# Fitting a minibinder to a peptidase M15A domain

This site asks a binder to cope with charge and grease side by side. Arginines lie among aromatic and aliphatic side chains, and stretches of exposed backbone need hydrogen-bond partners once water is displaced. The target was a Peptidase M15A C-terminal domain-containing protein from Burkholderiales, and the binder was a 92-residue miniprotein that met it with two helices and a C-terminal tail. All structures and effects on binding described here were computed, and none was measured.

Target sequence: MKLTEHFTLQEFLYSDTAGRHGINNVPPDNSPVYANLRKLAETLEQVRTLFGLPVHINSGYRCPALNKAVGGVRNSAHLAGLAADIRIDGIAPHDVTRRITASDLAFDQCIDEGTWTHLSIDPRMRRQVFRAGS

Starting binder: IELVKRLLAQAEAASDANLESMHDSYQLYLALEEAGKTGLAKMADRVHEQFQNLENPIDFALDDLEDILAKLKRGDDTDDAVDPSKRRYVER

Each mutant carried one or more swaps in the current lead, meaning the best binder design up to that point.

## The tail and the second helix

The first mutant combined D59Q, R88K and E91I. Binder Asp59 and Arg88 had only grazed target Val73 and Gly71, respectively. Binder Glu91 had formed a salt bridge with target Arg62, leaned on Val70 and Trp116, and paired its backbone with Gly71 and Val73, but lay near the like-charged Asp85.

The mutant was superior by the score and became the current lead. Of those contacts, Ile91 kept only the backbone bond to target Val73, while Gln59 and Lys88 made glancing contacts and binder Arg92 left target His118. Relief of charge repulsion may have helped, though no swap was tested alone.

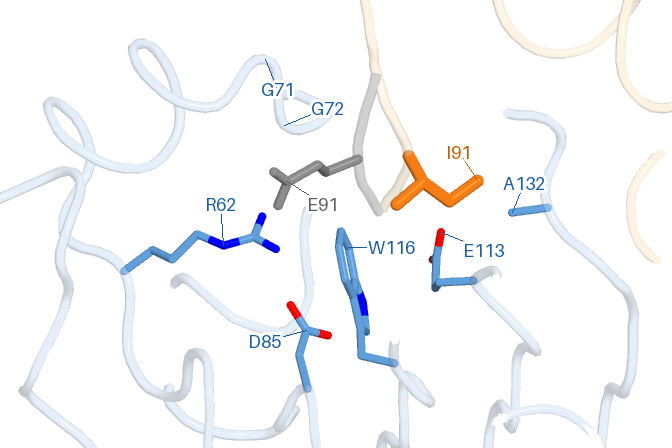
E91I, with the old side chain in gray, the new in orange, and target residues including Arg62, Asp85 and Trp116 in blue. Each close-up shows one of several predicted models, with close polar atoms joined by dashes; the description keeps to bonds found in a majority of the models.

## The helices against the target strand and loop

L19K replaced a first-helix leucine that rested on target Phe130. The calculation strongly disfavored it. The lysine merely brushed target Asn75, Gln109, Gln128 and Phe130, suggesting that a useful hydrophobic contact had been traded for a charge with no partner.

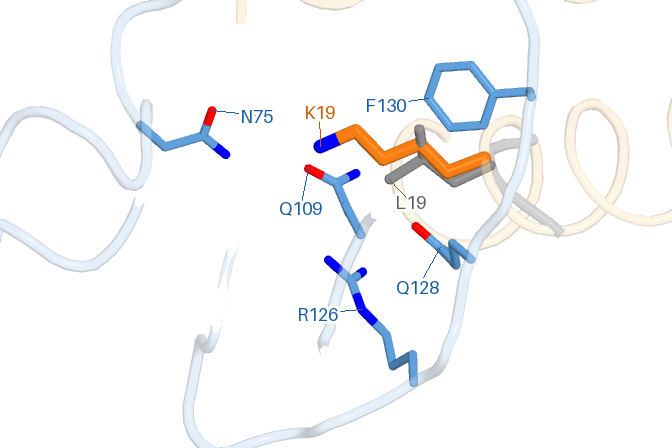
L19K beside target Asn75, Gln109, Gln128 and Phe130.

Further along that helix, Y26F removed the hydroxyl from a ring lying across target Val129, Phe130 and Arg131. The score was essentially unchanged, and the swap was not kept. Phenylalanine touched the same residues, so the ring probably mattered more than its hydroxyl.

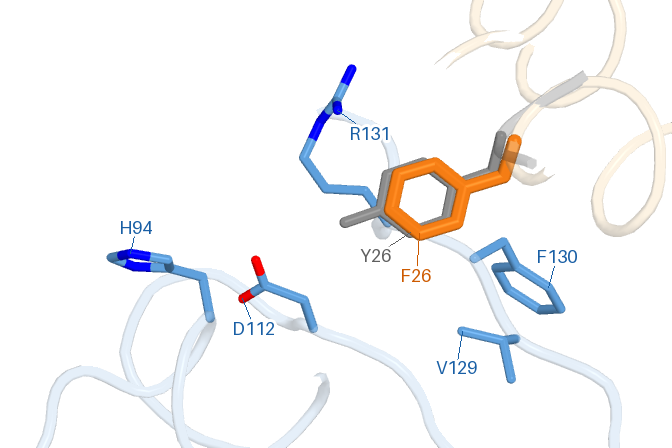
Y26F beside target Val129, Phe130 and Arg131.

In the second helix, H48W enlarged a histidine that touched target Phe130 and hydrogen-bonded to the Arg131 backbone. This mutant was inferior by the score. Tryptophan lay against target Arg131, Ala132 and Gly133 without that bond. Binder Glu20 also lost its bond to target Gln128, as did binder Gln52 to the Arg131 backbone. The larger ring apparently disturbed a close polar fit.

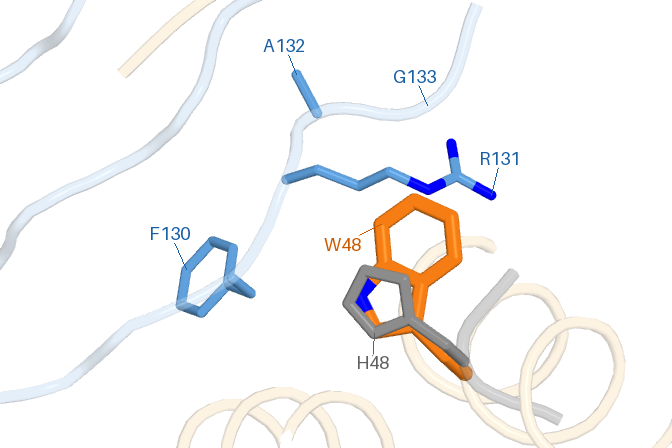
H48W with target Phe130, Arg131, Ala132 and Gly133.

D45G and I91S altered a second-helix aspartate salt-bridged to target Arg131 and the tail isoleucine whose backbone bonded to target Val73. The pair was heavily disfavored by the calculation, and the binder could not be placed reliably. A lost charge pair, a helix loosened by glycine or a less hydrophobic tail could each have contributed.

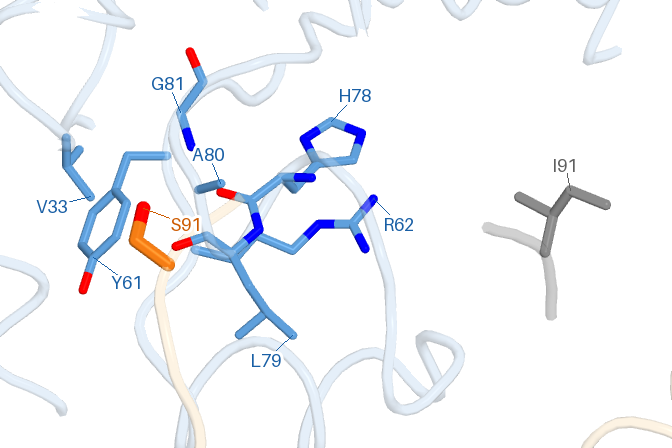
I91S, with the mutant laid onto the earlier design's pose, and target residues including Tyr61, Arg62 and His78.

Next came E12D in the first helix with D67N in the second. In the current lead, Glu12 only skimmed target Asn75, while Asp67 formed a salt bridge with target Arg74. The calculation had no real preference, so the lead stayed. Asp12 had no steady contact, and Asn67 hydrogen-bonded to Arg74, perhaps making up for the lost charge pair.

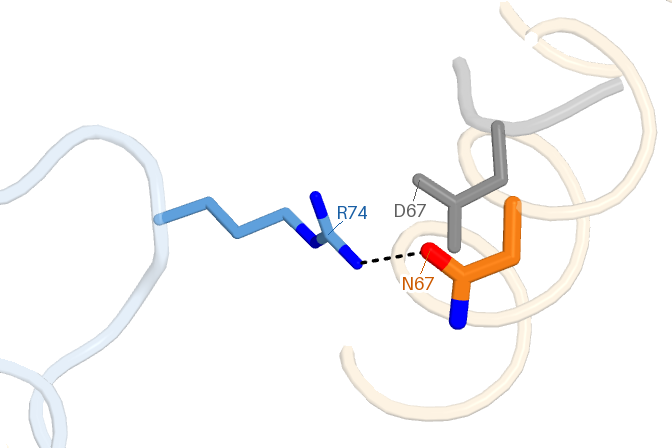
D67N beside target Arg74.

Q27L and Q59H replaced a glutamine in each helix, the former just reaching target Val129 and the latter target Val73 and Asn75. By the score this mutant was far inferior. No dependable arrangement of the complex emerged, and the light original contacts did not explain the loss.

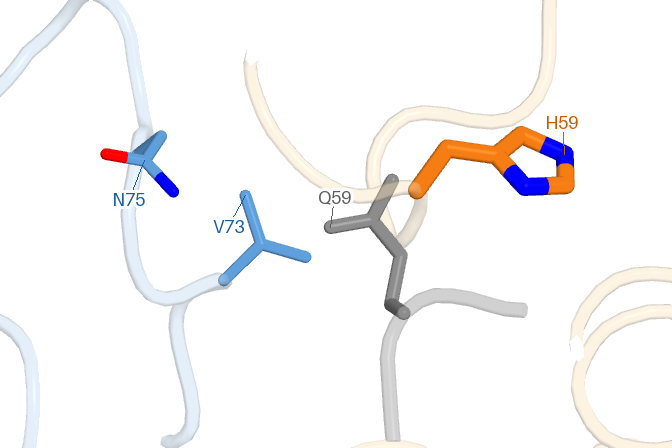
Q59H near target Val73 and Asn75.

D16E, Y26H and L30F all fell in the first helix. Asp16 had paired with target Arg124, Tyr26 had covered target Val129 through Arg131, and Leu30 had grazed target Arg98. The combination was disfavored by the calculation.

Glu16 added a salt bridge to target Arg126 and Phe30 settled against target His94 and Arg98, but His26 no longer reached target Arg131, and binder Gln52 lost its bond to that residue's backbone. The losses along the strand may have outweighed the gains around it.

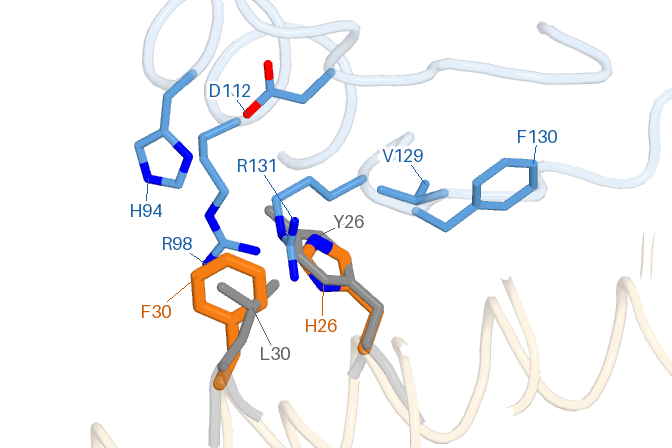
Y26H and L30F with target His94, Arg98, Val129, Phe130 and Arg131.

## The C-terminal residues

R92F changed the binder's terminal residue, an arginine that in the current lead touched target Val73 and bonded through its backbone to Ser76. The calculation favored this swap, and it was carried forward.

Phe92 nestled among target Val73, Ile111, Glu113, His118, Phe130 and Ala132, with its backbone bonding to Arg62, Ser76 and Glu113. Elsewhere, binder Glu12 gained a hydrogen bond to target Asn75 and binder Gln59 one to the target Arg74 backbone, while binder Gln52 lost its bond to target Arg131. This largely hydrophobic pocket probably suited a rigid, neutral ring better than a flexible cation.

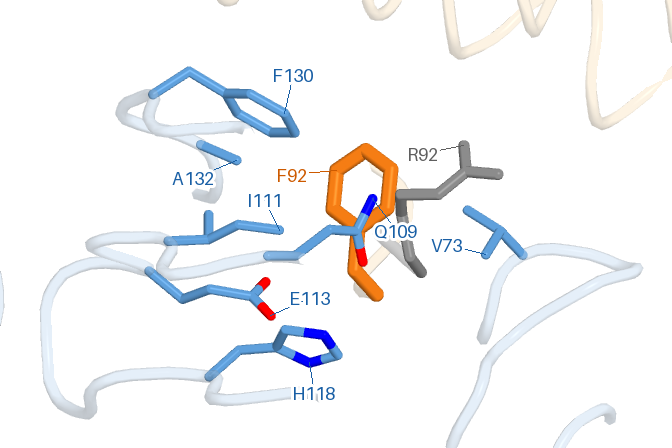
R92F among target Val73, Ile111, Glu113, His118, Phe130 and Ala132.

Y89R replaced a tail tyrosine that by then rested on target Gly133. The mutant proved superior by the score and took over as the current lead. Arg89 made no lasting contact with the target, so the contacts left this gain unexplained.

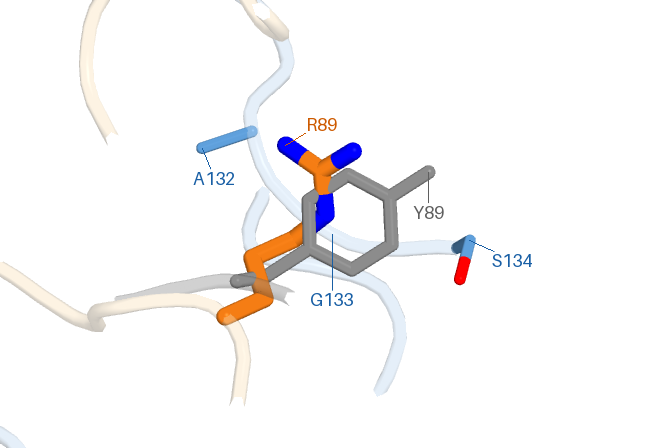
Y89R near target Ala132, Gly133 and Ser134.

Next door, V90Y put a large ring where valine had sat against target Val73. It was disfavored by the calculation. Tyr90 reached both Gly72 and Val73 on the target, but binder Ile91 lost a contact it had acquired with target Arg62. The extra bulk may have nudged the tail out of place.

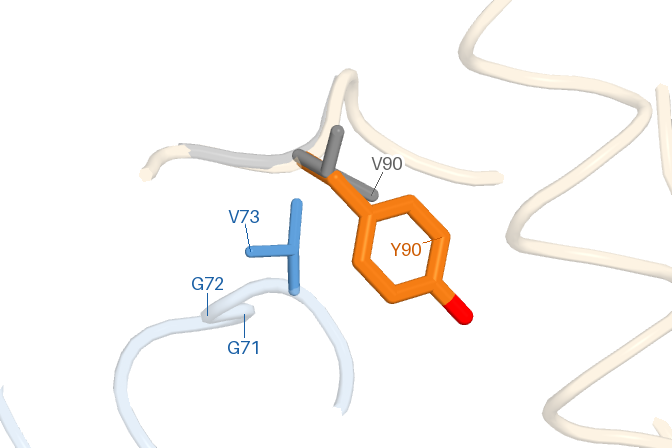
V90Y beside target Gly71, Gly72 and Val73.

## The helical face from Arg74 to Ala132 of the target

E12Q was paired with Q59L. Binder Glu12 now formed a salt bridge with target Arg74, and binder Gln59 lay on target Val73 while bonding to the Arg74 backbone. The result was inferior by the score.

Gln12 only brushed target Asn75, and Leu59 target Val73. Binder Gln52 gained a bond to the target Ala132 backbone, while binder Phe92 slipped off target Glu113. Losing the polar links to Arg74 was a plausible cause, although the swaps' shares could not be separated.

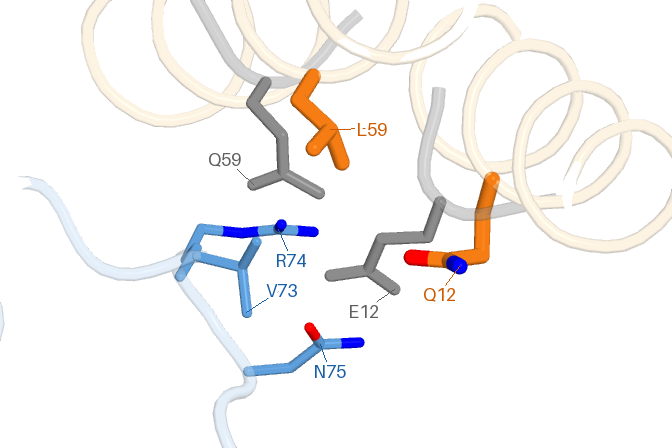
Q59L and E12Q with target Val73, Arg74 and Asn75.

M22Y and E66D changed a first-helix methionine touching target Phe130 and a second-helix glutamate lying against target Arg74 in a salt bridge. The mutant scored about level with the current lead and was set aside. Tyr22 kept Phe130 and added contact with target Arg131, including a bond to its backbone, and Asp66 held Arg74 as before. Binder Phe92 lost touch with target Glu113, which may have offset any gain.

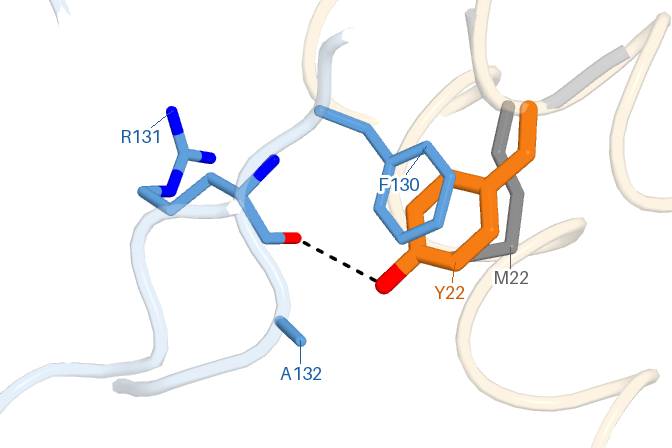
M22Y beside target Phe130, Arg131 and Ala132.

E66D appeared again with Q52V. Glu66 still held target Arg74, and in the current lead Gln52 touched target Arg131 and was once more bonded to its backbone. This pair was favored by the calculation, and both swaps were kept.

Val52 sat against target Ala132 and Asp66 preserved the salt bridge, while binder His48 lost a packing contact with target Arg131. Since the other mutant containing E66D had scored level, a compact nonpolar fit at position 52 seemed the likelier explanation, but Q52V was never tested alone.

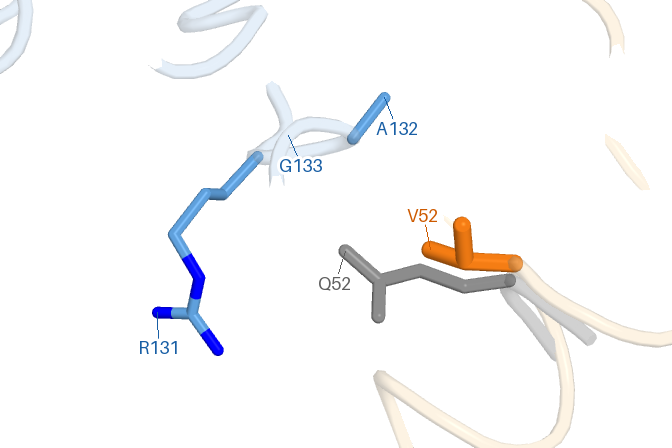
Q52V beside target Arg131, Ala132 and Gly133.

Q59V shortened the glutamine that lay on target Val73 and bonded to the Arg74 backbone. The mutant was markedly inferior by the score. Valine still touched Val73 but could not form the bond. In the tail, Ile91 came away from target Arg62 and Val70, and Phe92 from target Glu113. The glutamine's amide may therefore have steadied the target loop against which the tail lay.

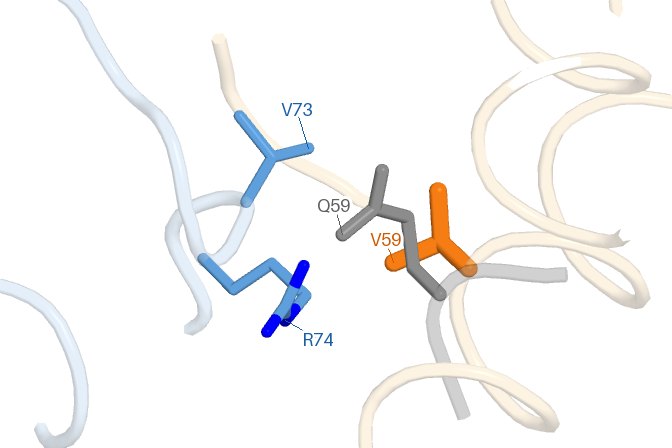
Q59V beside target Val73 and Arg74.

L19Y, Q27Y and D45Q replaced the leucine on target Phe130, a glutamine skimming target Val129 and the aspartate paired with target Arg131. The calculation disfavored them by a wide margin and gave no trustworthy placement of the binder. Crowding at Phe130 or loss of the salt bridge might have been responsible, but there were no reliable contacts to judge by.

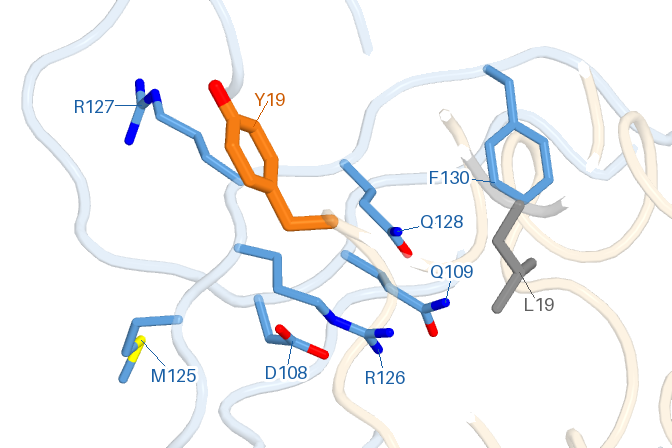
L19Y, with the mutant laid onto the earlier design's pose, and target residues including Gln109, Gln128 and Phe130.

L8W and H23L both lay in the first helix. Leu8 had scarcely reached target Arg74, whereas His23 had contacted target Gln128 and Val129 and bonded to the Val129 backbone. By the score, the mutant was greatly inferior.

Trp8 leaned on target Arg74, and Leu23 touched target Gln128 and Phe130 without the backbone bond. Binder Arg89 gained a bond to the target Ala132 backbone, but binder Tyr26, Asp66 and Phe92 lost packing against target Arg131, Arg74 and His118, respectively. Either swap could have shifted how the binder sat.

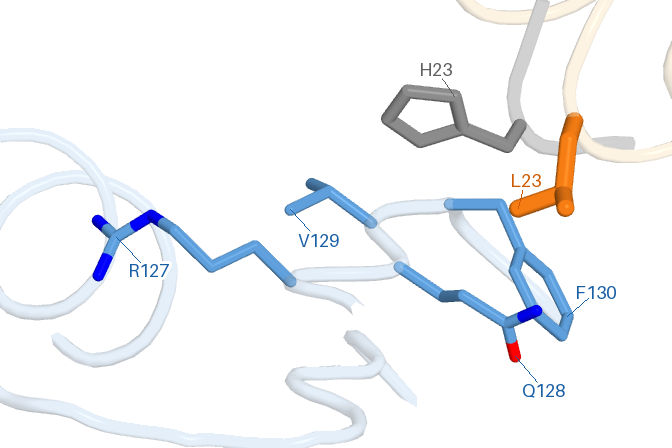
H23L with target Arg127, Gln128, Val129 and Phe130.

## The interface as a whole

The best design carried Q52V, D59Q, E66D, R88K, Y89R, E91I and R92F. It was far superior to the start by the score, and its interface was predicted with confidence.

Final binder: IELVKRLLAQAEAASDANLESMHDSYQLYLALEEAGKTGLAKMADRVHEQFVNLENPIQFALDDLDDILAKLKRGDDTDDAVDPSKRKRVIF

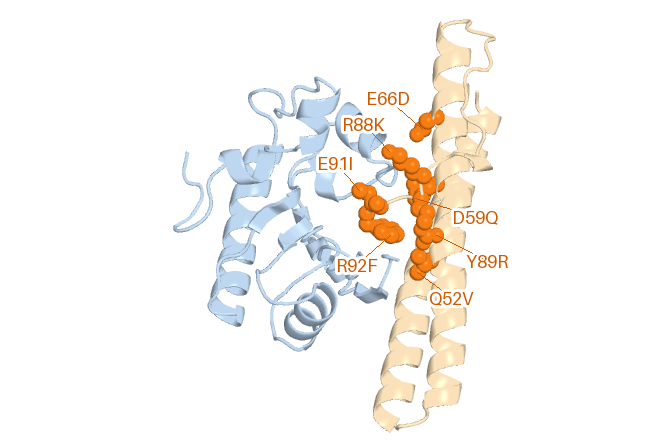
The whole final complex, with the target in pale blue, the binder in pale orange and side chains that differ from the start as orange spheres.

In the binder's tail, the predictions favored an aromatic ring at position 92, in the pocket formed by target Ile111, His118 and Phe130. Beside it, the best design had a compact valine at 90 and a nonpolar isoleucine at 91, whose backbone paired with target Gly71 and Val73.

Along the target strand, the favored designs covered Val129 through Ala132 with binder Leu19, Met22, Val52 and a tyrosine or phenylalanine at 26. Binder His23 and His48 bonded to the strand's backbone, and Asp45 paired with target Arg131. At the target loop, the predictions favored a glutamine at binder position 59 to reach the Arg74 backbone, with acids at 12 and 66 meeting that arginine's charge.

They argued against lysine at binder position 19, bulkier rings at 48 or 90, and hydrophobic replacements for Gln59. Swaps at 23 and 45 also deserved caution, though these were tried only in combination. Added contact alone was a poor guide, since several mutants touched new target residues while loosening the fit elsewhere.